A phenylalanine on a beta strand marks this site on ribosome-binding factor A from Aquificota, with helices flanking the sheet. The binder is an 87-residue miniprotein. Every structure and binding outcome here is computed, not measured.

Target: MKGGHRIERLQELFKEEISRMLVEGRIKDPGVGFVTITKVEVTRDLSFATVYFSVMGSEEEKEETLHALERAAGYIQGQMGRSIRVRKIPRLRFKVDKNLEHSLRIGELLQKIREKK

Starting binder: GKKDYKILRVPFEFEGNVFVGNVRVKKISKSEEKKAKKLIKELKKYIRVFVSELPKEEKSPEVIIAFMASAFKELLKENGFDVFINQ

Predicted structure:
């Protein structure tokens, strides 16, 4: 049990740092739309980190956000190396976190906002 | 030109989760940008109240980001802003 927490804490630290960069506007690529980082998964040898994110939009808007994050990957990795003390900062890969089960509910919530206007 | 739009940044935090929106809006003046930023500020208050009232099982990051994106885009459009949907 104790041995398994080290990677999980590192994954949370990466998630927090990447989220901070987004909030602070440090990733200035205009292709970034509406996004939240949902989790980070790191390989056991620290070679790669897969950064999952949720994004709202058409398939084109999702691809645009993905490409923007991928263009920024080297910058993000470099910033993580300056703020997180580890022997190896993983190379970043970005992947959209699919969420199909919420689509109908979102439509309902939007309808309620229009009615309250 | 490359700067035919302004990007309005919308950071939002709720219950320990961080959400960021970047909305591209065509050709706006400085006064229109100021008005849009005021509107965004007020909308964040409404979104926070609305999300806080959702059932616990519906307060996922995925639902919140989708709601944010749709609400900001639609309300900006309703207030006369030309919002890019996609390319």
């Amino acid at each position: 049990m104790k041995g398994g927490h080290r990677i999980e804490r590192l994954q949370e630290l990466f998630k927090e740092e990447i989220s901070r960069m987004l909030v602070e506007g440090r990733i200035k690529d205009p292709g970034v739309g509406f996004v939240t980082i949902t989790k980070v998964e790191v390989t056991r040898d620290l070679s790669f980190a897969t950064v999952y994110f949720s994004v709202m939009g058409s398939e084109e808007e999702k691809e645009e956000t993905l490409h923007a994050l991928e263009r920024a990957a080297g910058y993000i990795q470099g910033q993580m190396g300056r703020s997180i003390r580890v022997r190896k900062i993983p190379r970043l890969r970005f992947k959209v976190d699919k969420n199909l089960e919420h689509s109908l509910r979102i439509g309902e919530l939007l309808q309620k906002i229009r009615e309250k206007k | 030109g490359k700067k035919d739009y302004k990007i309005l940044r919308v950071p939002f935090e709720f219950e320990g989760n961080v959400f960021v929106g970047n909305v591209r809006v065509k050709k706006i003046s400085k006064s229109e940008e100021k008005k849009a930023k005021k509107l965004i500020k007020e909308l964040k208050k409404y979104i926070r109240v609305f999300v806080s009232e959702l059932p616990k099982e519906e307060k996922s990051p995925e639902v919140i980001i989708a709601f944010m994106a749709s609400a900001f885009k639609e309300l900006l459009k309703e207030n006369g802003f030309d919002v890019f949907i996609n390319q």

The binder's second strand pairs with the target's Phe34 strand, and its second helix covers target Phe34 and Met56. All changes are to the binder, and each mutant is compared with the running best, initially this design.

Is predicted binding diminished by glutamate 62 to aspartate with isoleucine 65 to leucine? Glu62 lies near the like-charged target Asp97, and Ile65 rests on target Phe34, Val35 and Thr36.

Result: No, it is enhanced, and both changes carry forward. Asp62 hydrogen-bonds to target Ser54 and forms a salt bridge with Lys98, while Leu65 reaches target Ser54, Val55 and Met56. Less repulsion, broader packing or both may help.

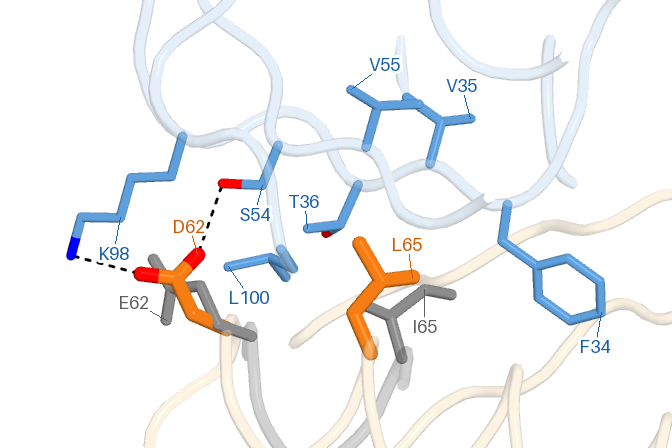
Positions 62 and 65 near target Phe34, Ser54 and Lys98, with old side chains gray, new ones orange and target residues blue. Here and below, any dashes link polar atoms that lie close in one sampled model; the text goes by what most predictions agree on, which may be fewer bonds.

Does modelled binding improve with glycine 21 to tryptophan and serine 70 to arginine? Gly21 grazes target Gly33 and Phe34, and Ser70 grazes target Met56, Ile106 and Leu110.

Result: No, it declines sharply, with no reliable bound structure. Either large side chain could crowd the interface.

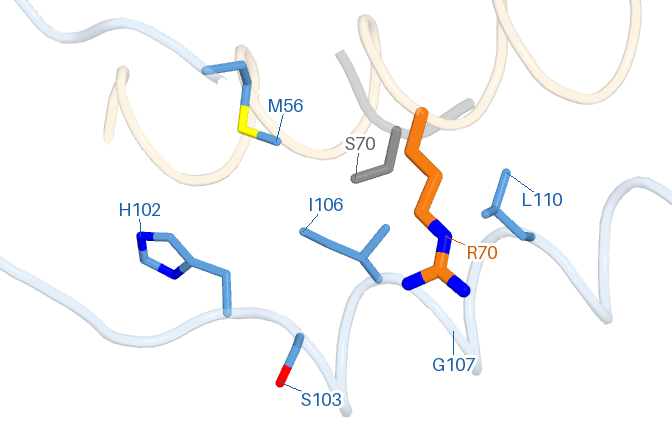
Serine 70 to arginine, near target Met56, Ile106 and Leu110.

Do alanine 66 to leucine and phenylalanine 72 to tyrosine make the binder stickier in the prediction? Ala66 sits against target Met56 and Leu100, while Phe72 brushes target Phe34.

Result: No, far less sticky, and its placement is uncertain. Leucine may overfill alanine's space, though the added hydroxyl could also interfere.

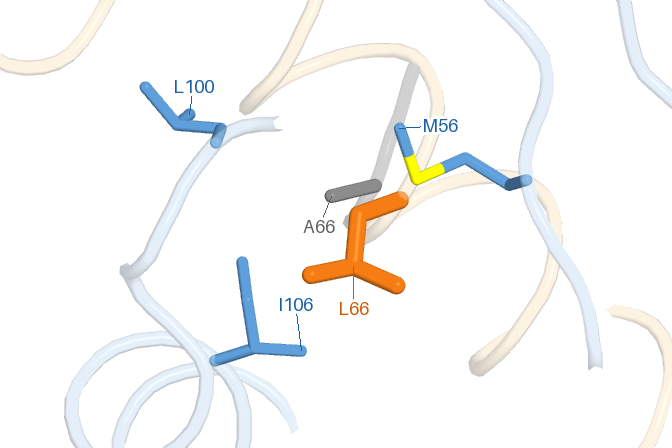
Alanine 66 to leucine, near target Met56, Leu100 and Ile106.

Will glutamate 53 to phenylalanine with leucine 75 to proline strengthen predicted engagement? Glu53 forms a salt bridge with target Lys116, and Leu75 skims target Ile113 and Arg114.

Result: No, it is much weaker, with no dependable complex. Proline cannot donate a backbone hydrogen bond and probably disrupts the second helix.

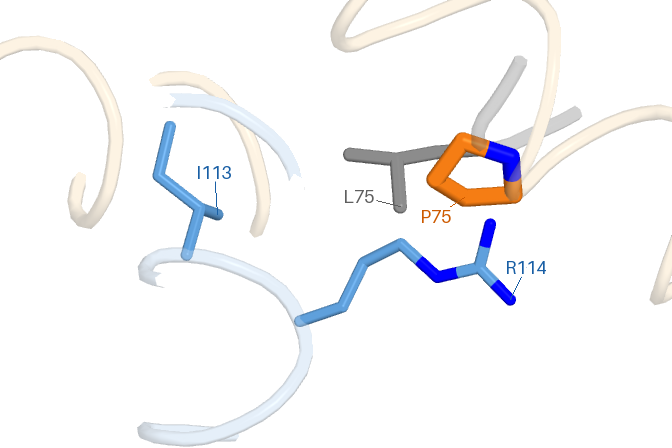
Leucine 75 to proline, near target Ile113 and Arg114.

Is computed binding diminished by phenylalanine 50 to glutamine? Phe50 lies against target Leu109, Lys112 and Ile113.

Result: No, it is enhanced, and the change stays. Gln50 makes no lasting target contact, but binder Asn22 gains a hydrogen bond to target Gly33, while Asp62 loses its salt bridge. Removing the ring may let the binder settle differently.

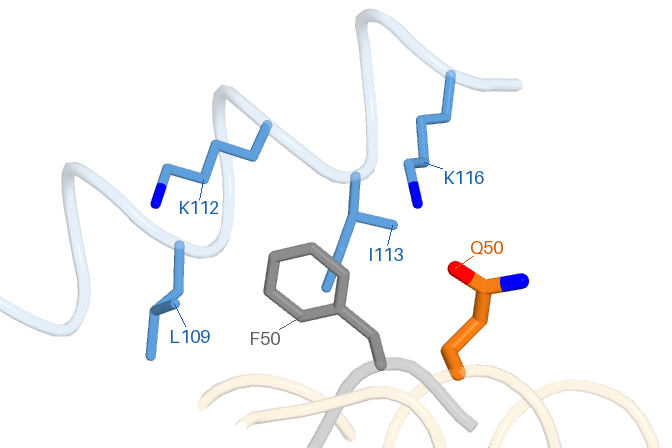
Phenylalanine 50 to glutamine, near target Leu109, Lys112 and Ile113.

Does predicted binding improve with glutamine 50 to proline and leucine 65 to isoleucine? Gln50 is clear of the target, while Leu65 spans the target sheet from Phe34 to Met56.

Result: No, it falls steeply, leaving no trustworthy complex. The starting design accommodates Ile65, so proline in the first helix is the likelier cause.

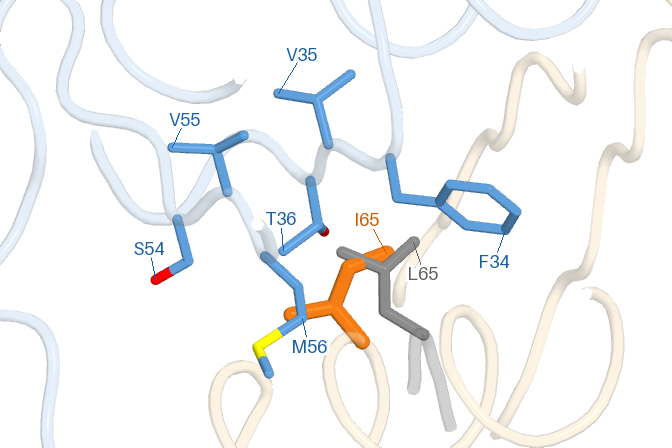
Leucine 65 to isoleucine, near target Phe34, Val35 and Met56.

Do serine 60 to threonine and alanine 69 to arginine make the modelled binder stickier? Ser60 has no regular target partner, and Ala69 touches target Phe34.

Result: Yes, stickier, and both are kept. Arg69 stretches across target Phe34, Met56 and Gly57 to form a salt bridge with Glu61. Its long stem and charged tip plausibly suit a greasy patch with an acidic rim, though Thr60, still out of contact, may contribute.

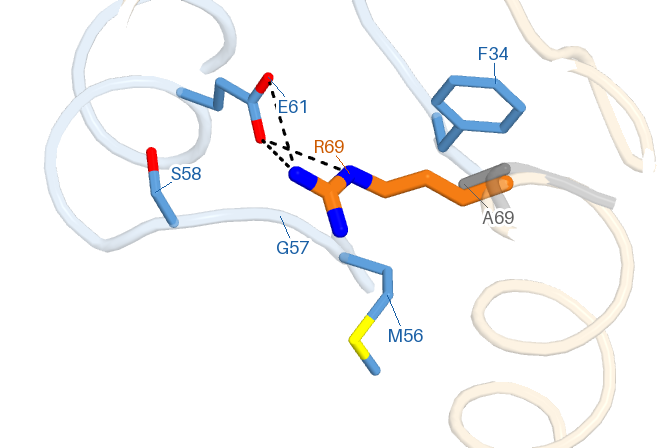
Alanine 69 to arginine, near target Phe34, Met56 and Glu61.

Will glutamine 50 to valine with phenylalanine 72 to methionine strengthen computed engagement? Gln50 now touches target Ile113, and Phe72 rests on target Phe34.

Result: No, it is far weaker. Val50 meets target Leu109 and Lys112, but Met72 loses hold of Phe34. Lost aromatic packing or valine's poor fit to helices could be responsible.

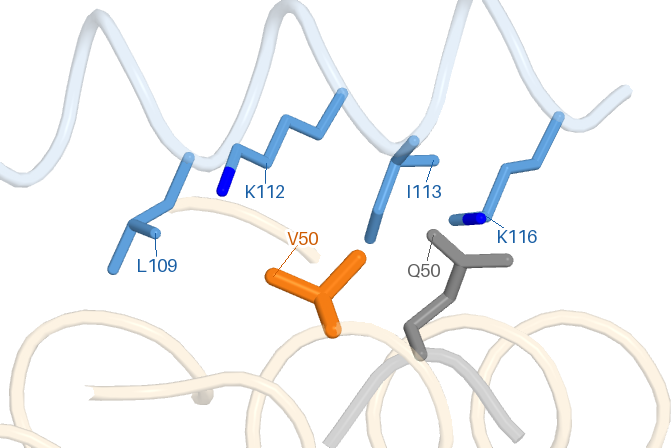
Glutamine 50 to valine, near target Leu109, Lys112 and Ile113.

Is predicted binding diminished by isoleucine 7 to valine with isoleucine 85 to histidine? Ile7 touches target Pro30, while Ile85 has no consistent target contact.

Result: No, it is enhanced, and both carry forward. Neither new residue holds the target steadily, so their contacts do not explain the gain.

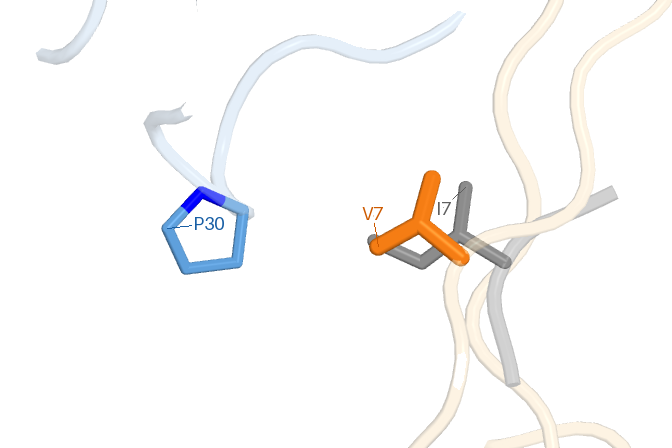
Isoleucine 7 to valine, near target Pro30.

Does modelled binding improve with glycine 21 to leucine and valine 63 to tryptophan? Gly21 skims target Gly33 and Phe34, and Val63 meets target Leu109.

Result: No, it declines greatly, and the binder cannot be placed reliably. Added bulk at either position may push the partners apart.

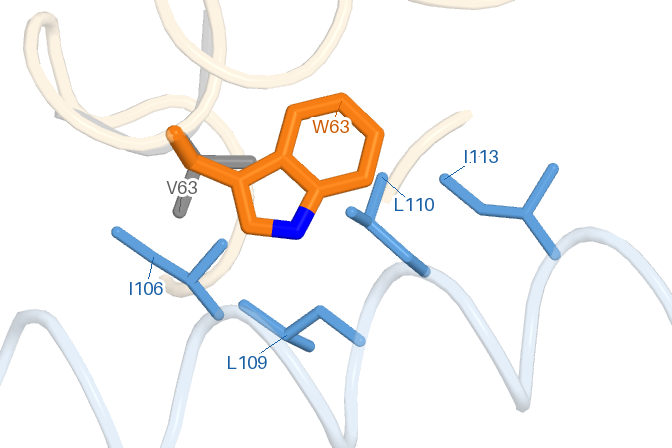
Valine 63 to tryptophan, laid onto the earlier design's pose, near target Ile106 and Leu109.

Do glycine 21 to alanine and arginine 69 to glutamate make the binder stickier in the prediction? Gly21 lies just off target Phe34, which Arg69 covers while pairing with target Glu61.

Result: No, much less sticky. Ala21 presses on Phe34, and binder Met68 loses that contact. Glu69 keeps some packing but faces Glu61 with a like charge. Both crowding and repulsion are plausible.

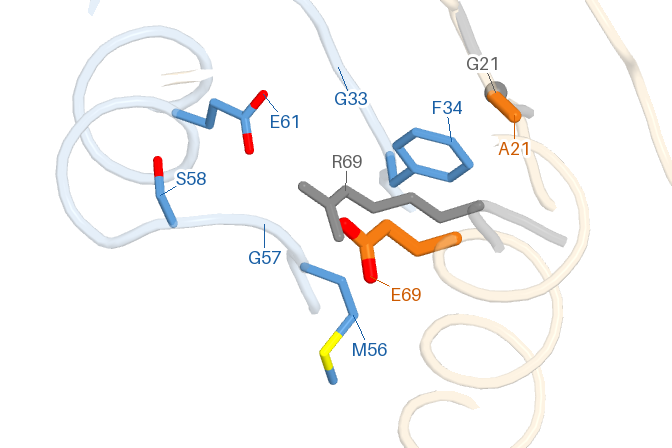
Glycine 21 to alanine and arginine 69 to glutamate, near target Phe34, Met56 and Glu61.

Will aspartate 62 to glutamate strengthen predicted engagement? Asp62 now hydrogen-bonds to target His102.

Result: No, it is about as strong, and Asp62 stays. Glu62 keeps that bond and also touches target Met56. Either acid seems adequate, suggesting that Leu65 mattered more in the first mutant.

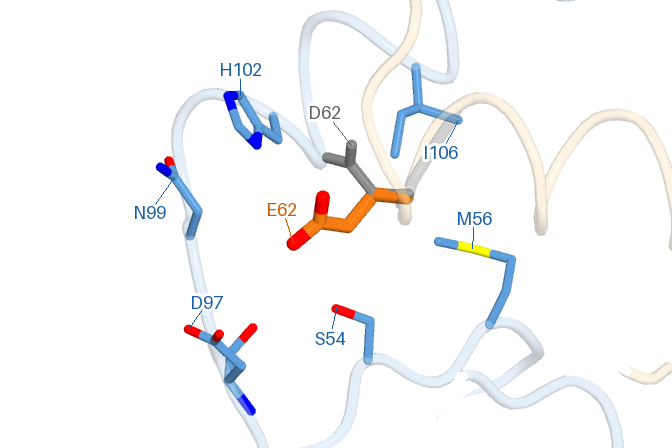
Aspartate 62 to glutamate, near target Met56 and His102.

Is computed binding diminished by arginine 9 to glycine with glutamate 53 to phenylalanine? Arg9 touches target Gly25, and Glu53 now only brushes target Lys116.

Result: No, it is about the same, and neither change is kept. Both new residues lack stable target contacts, so these positions seem peripheral. This also points to Pro75 in the earlier Phe53 mutant's decline.

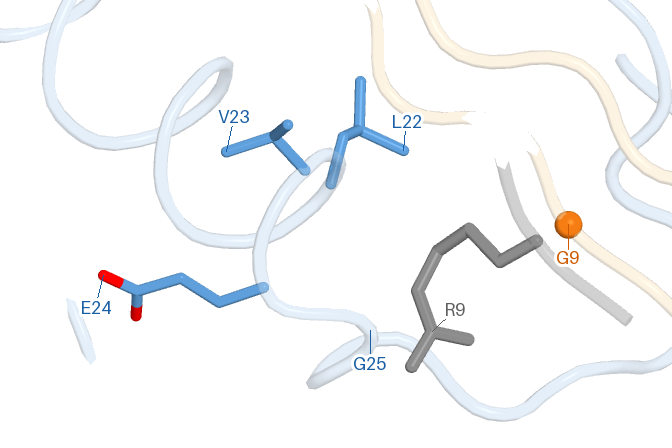
Arginine 9 to glycine, near target Val23 and Gly25.

Does predicted binding improve with arginine 24 to glycine and arginine 69 to lysine? Arg24 forms a salt bridge with target Glu64, while Arg69 spans target Phe34, Met56, Gly57 and Glu61.

Result: No, it drops sharply. Gly24 gives up its bridge and may loosen the strand. Lys69 keeps Phe34 and Glu61 but misses Met56 and Gly57, and binder Lys73 loses its own bridge to Glu61. Either change could account for the drop.

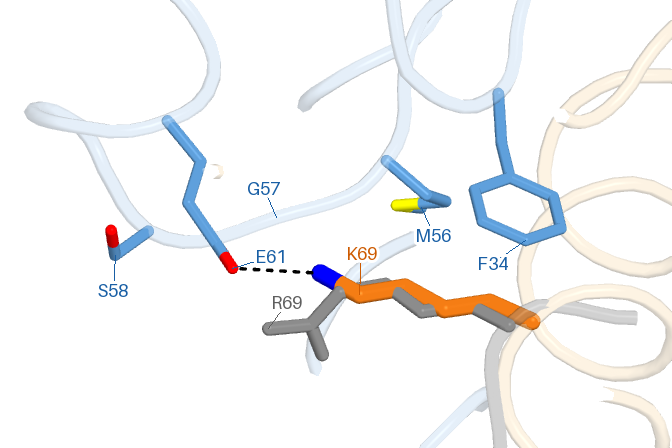
Arginine 69 to lysine, near target Phe34, Met56 and Glu61.

Do tyrosine 5 to alanine and leucine 65 to alanine make the modelled binder stickier? Tyr5 leans on target Pro30, and Leu65 covers target Phe34 to Thr36 and Ser54 to Met56.

Result: No, far less sticky, with no credible bound arrangement. Trimming Leu65 probably leaves a central cavity, although losing Tyr5 may also matter.

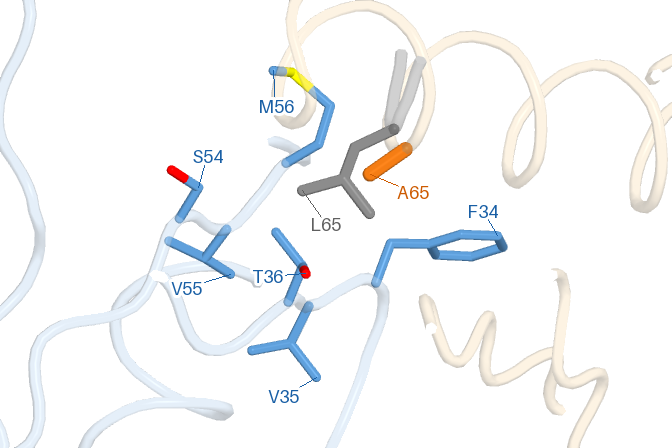
Leucine 65 to alanine, laid onto the earlier design's pose, near target Phe34, Val35 and Met56.

Will asparagine 17 to glutamine with valine 18 to leucine strengthen predicted engagement? Asn17 hardly reaches target Lys15. Val18 touches target Ser19 and Val23, and its backbone hydrogen-bonds to target Thr36.

Result: Yes, it is stronger, and both are kept. Gln17 hydrogen-bonds to target Lys15, Thr36 and the Ile37 backbone, while Leu18 preserves valine's contacts. Glutamine's extra reach may secure this end of the strand, though the changes are not tested apart.

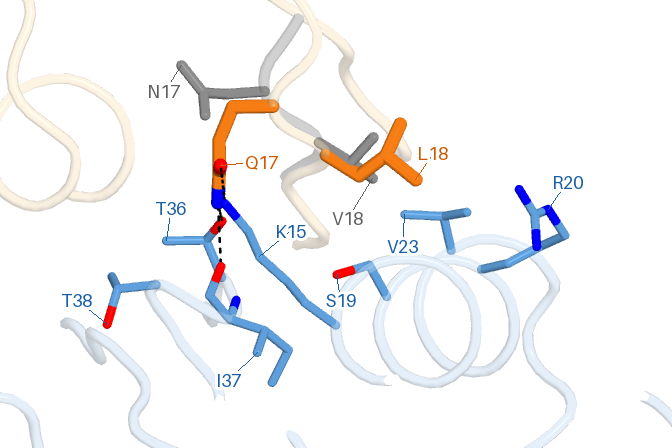
Asparagine 17 to glutamine and valine 18 to leucine, near target Lys15, Val23, Thr36 and Ile37.

Is computed binding diminished by glycine 21 to asparagine with asparagine 22 to glutamine? Gly21 grazes target Gly33 and Phe34, and Asn22 hydrogen-bonds to the backbone of target Val32 and Gly33.

Result: Yes, diminished. Gln22's side chain trades Gly33 for target Asp29. Asn21 meets Phe34 and binder Met68 loses it, as with Ala21, which suggests crowding without isolating it.

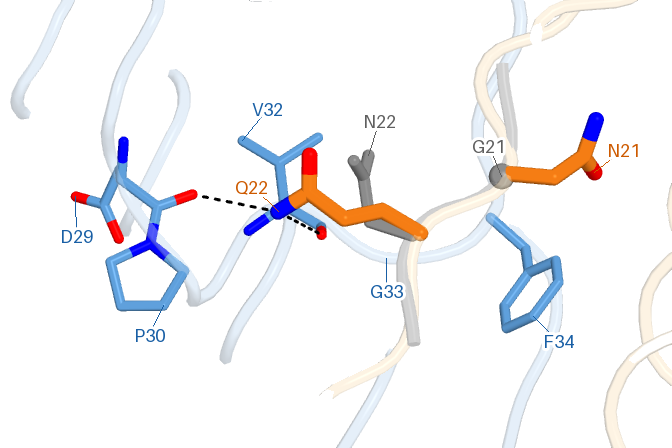
Glycine 21 to asparagine and asparagine 22 to glutamine, near target Asp29, Gly33 and Phe34.

The overall best is the mutant that adds Gln17 and Leu18, retaining Val7, Gln50, Thr60, Asp62, Leu65, Arg69 and His85. It is predicted to bind far better than the start, with a confidently modelled interface.

Final binder: GKKDYKVLRVPFEFEGQLFVGNVRVKKISKSEEKKAKKLIKELKKYIRVQVSELPKEEKTPDVILAFMRSAFKELLKENGFDVFHNQ

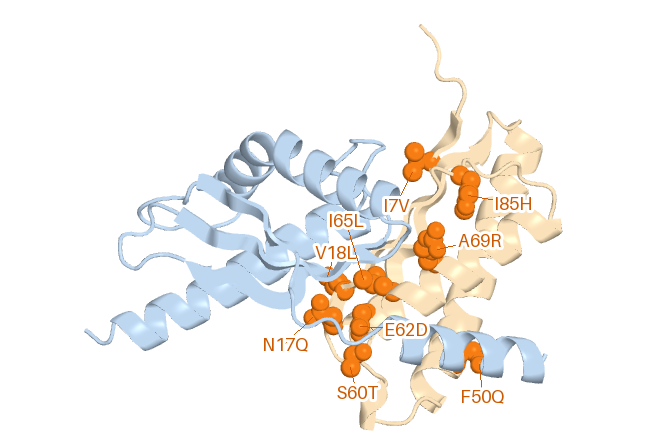
The final complex, target pale blue and binder pale orange, with side chains that differ from the start as orange spheres.

The predictions favor a binder that pairs with the target's Gly33 to Ile37 strand and covers Phe34 and Met56 with nonpolar groups. On the binder's strand, that means a long hydrogen-bonding side chain at 17, nonpolar residues at 18 and 20, glycine at 21 and asparagine at 22. On its second helix, they favor leucine at 65, small residues at 66 and 70, phenylalanine at 72 and arginine at 69. Arg24, Arg69 and Lys73 complement target Glu64 and Glu61, while binder position 62 accepts either acid and 50 does better with glutamine than phenylalanine.

The features to avoid, inferred mostly from paired changes, are helical prolines, added bulk at 21, 63, 66 or 70, a shortened side chain at 65, and negative charge facing target Glu61.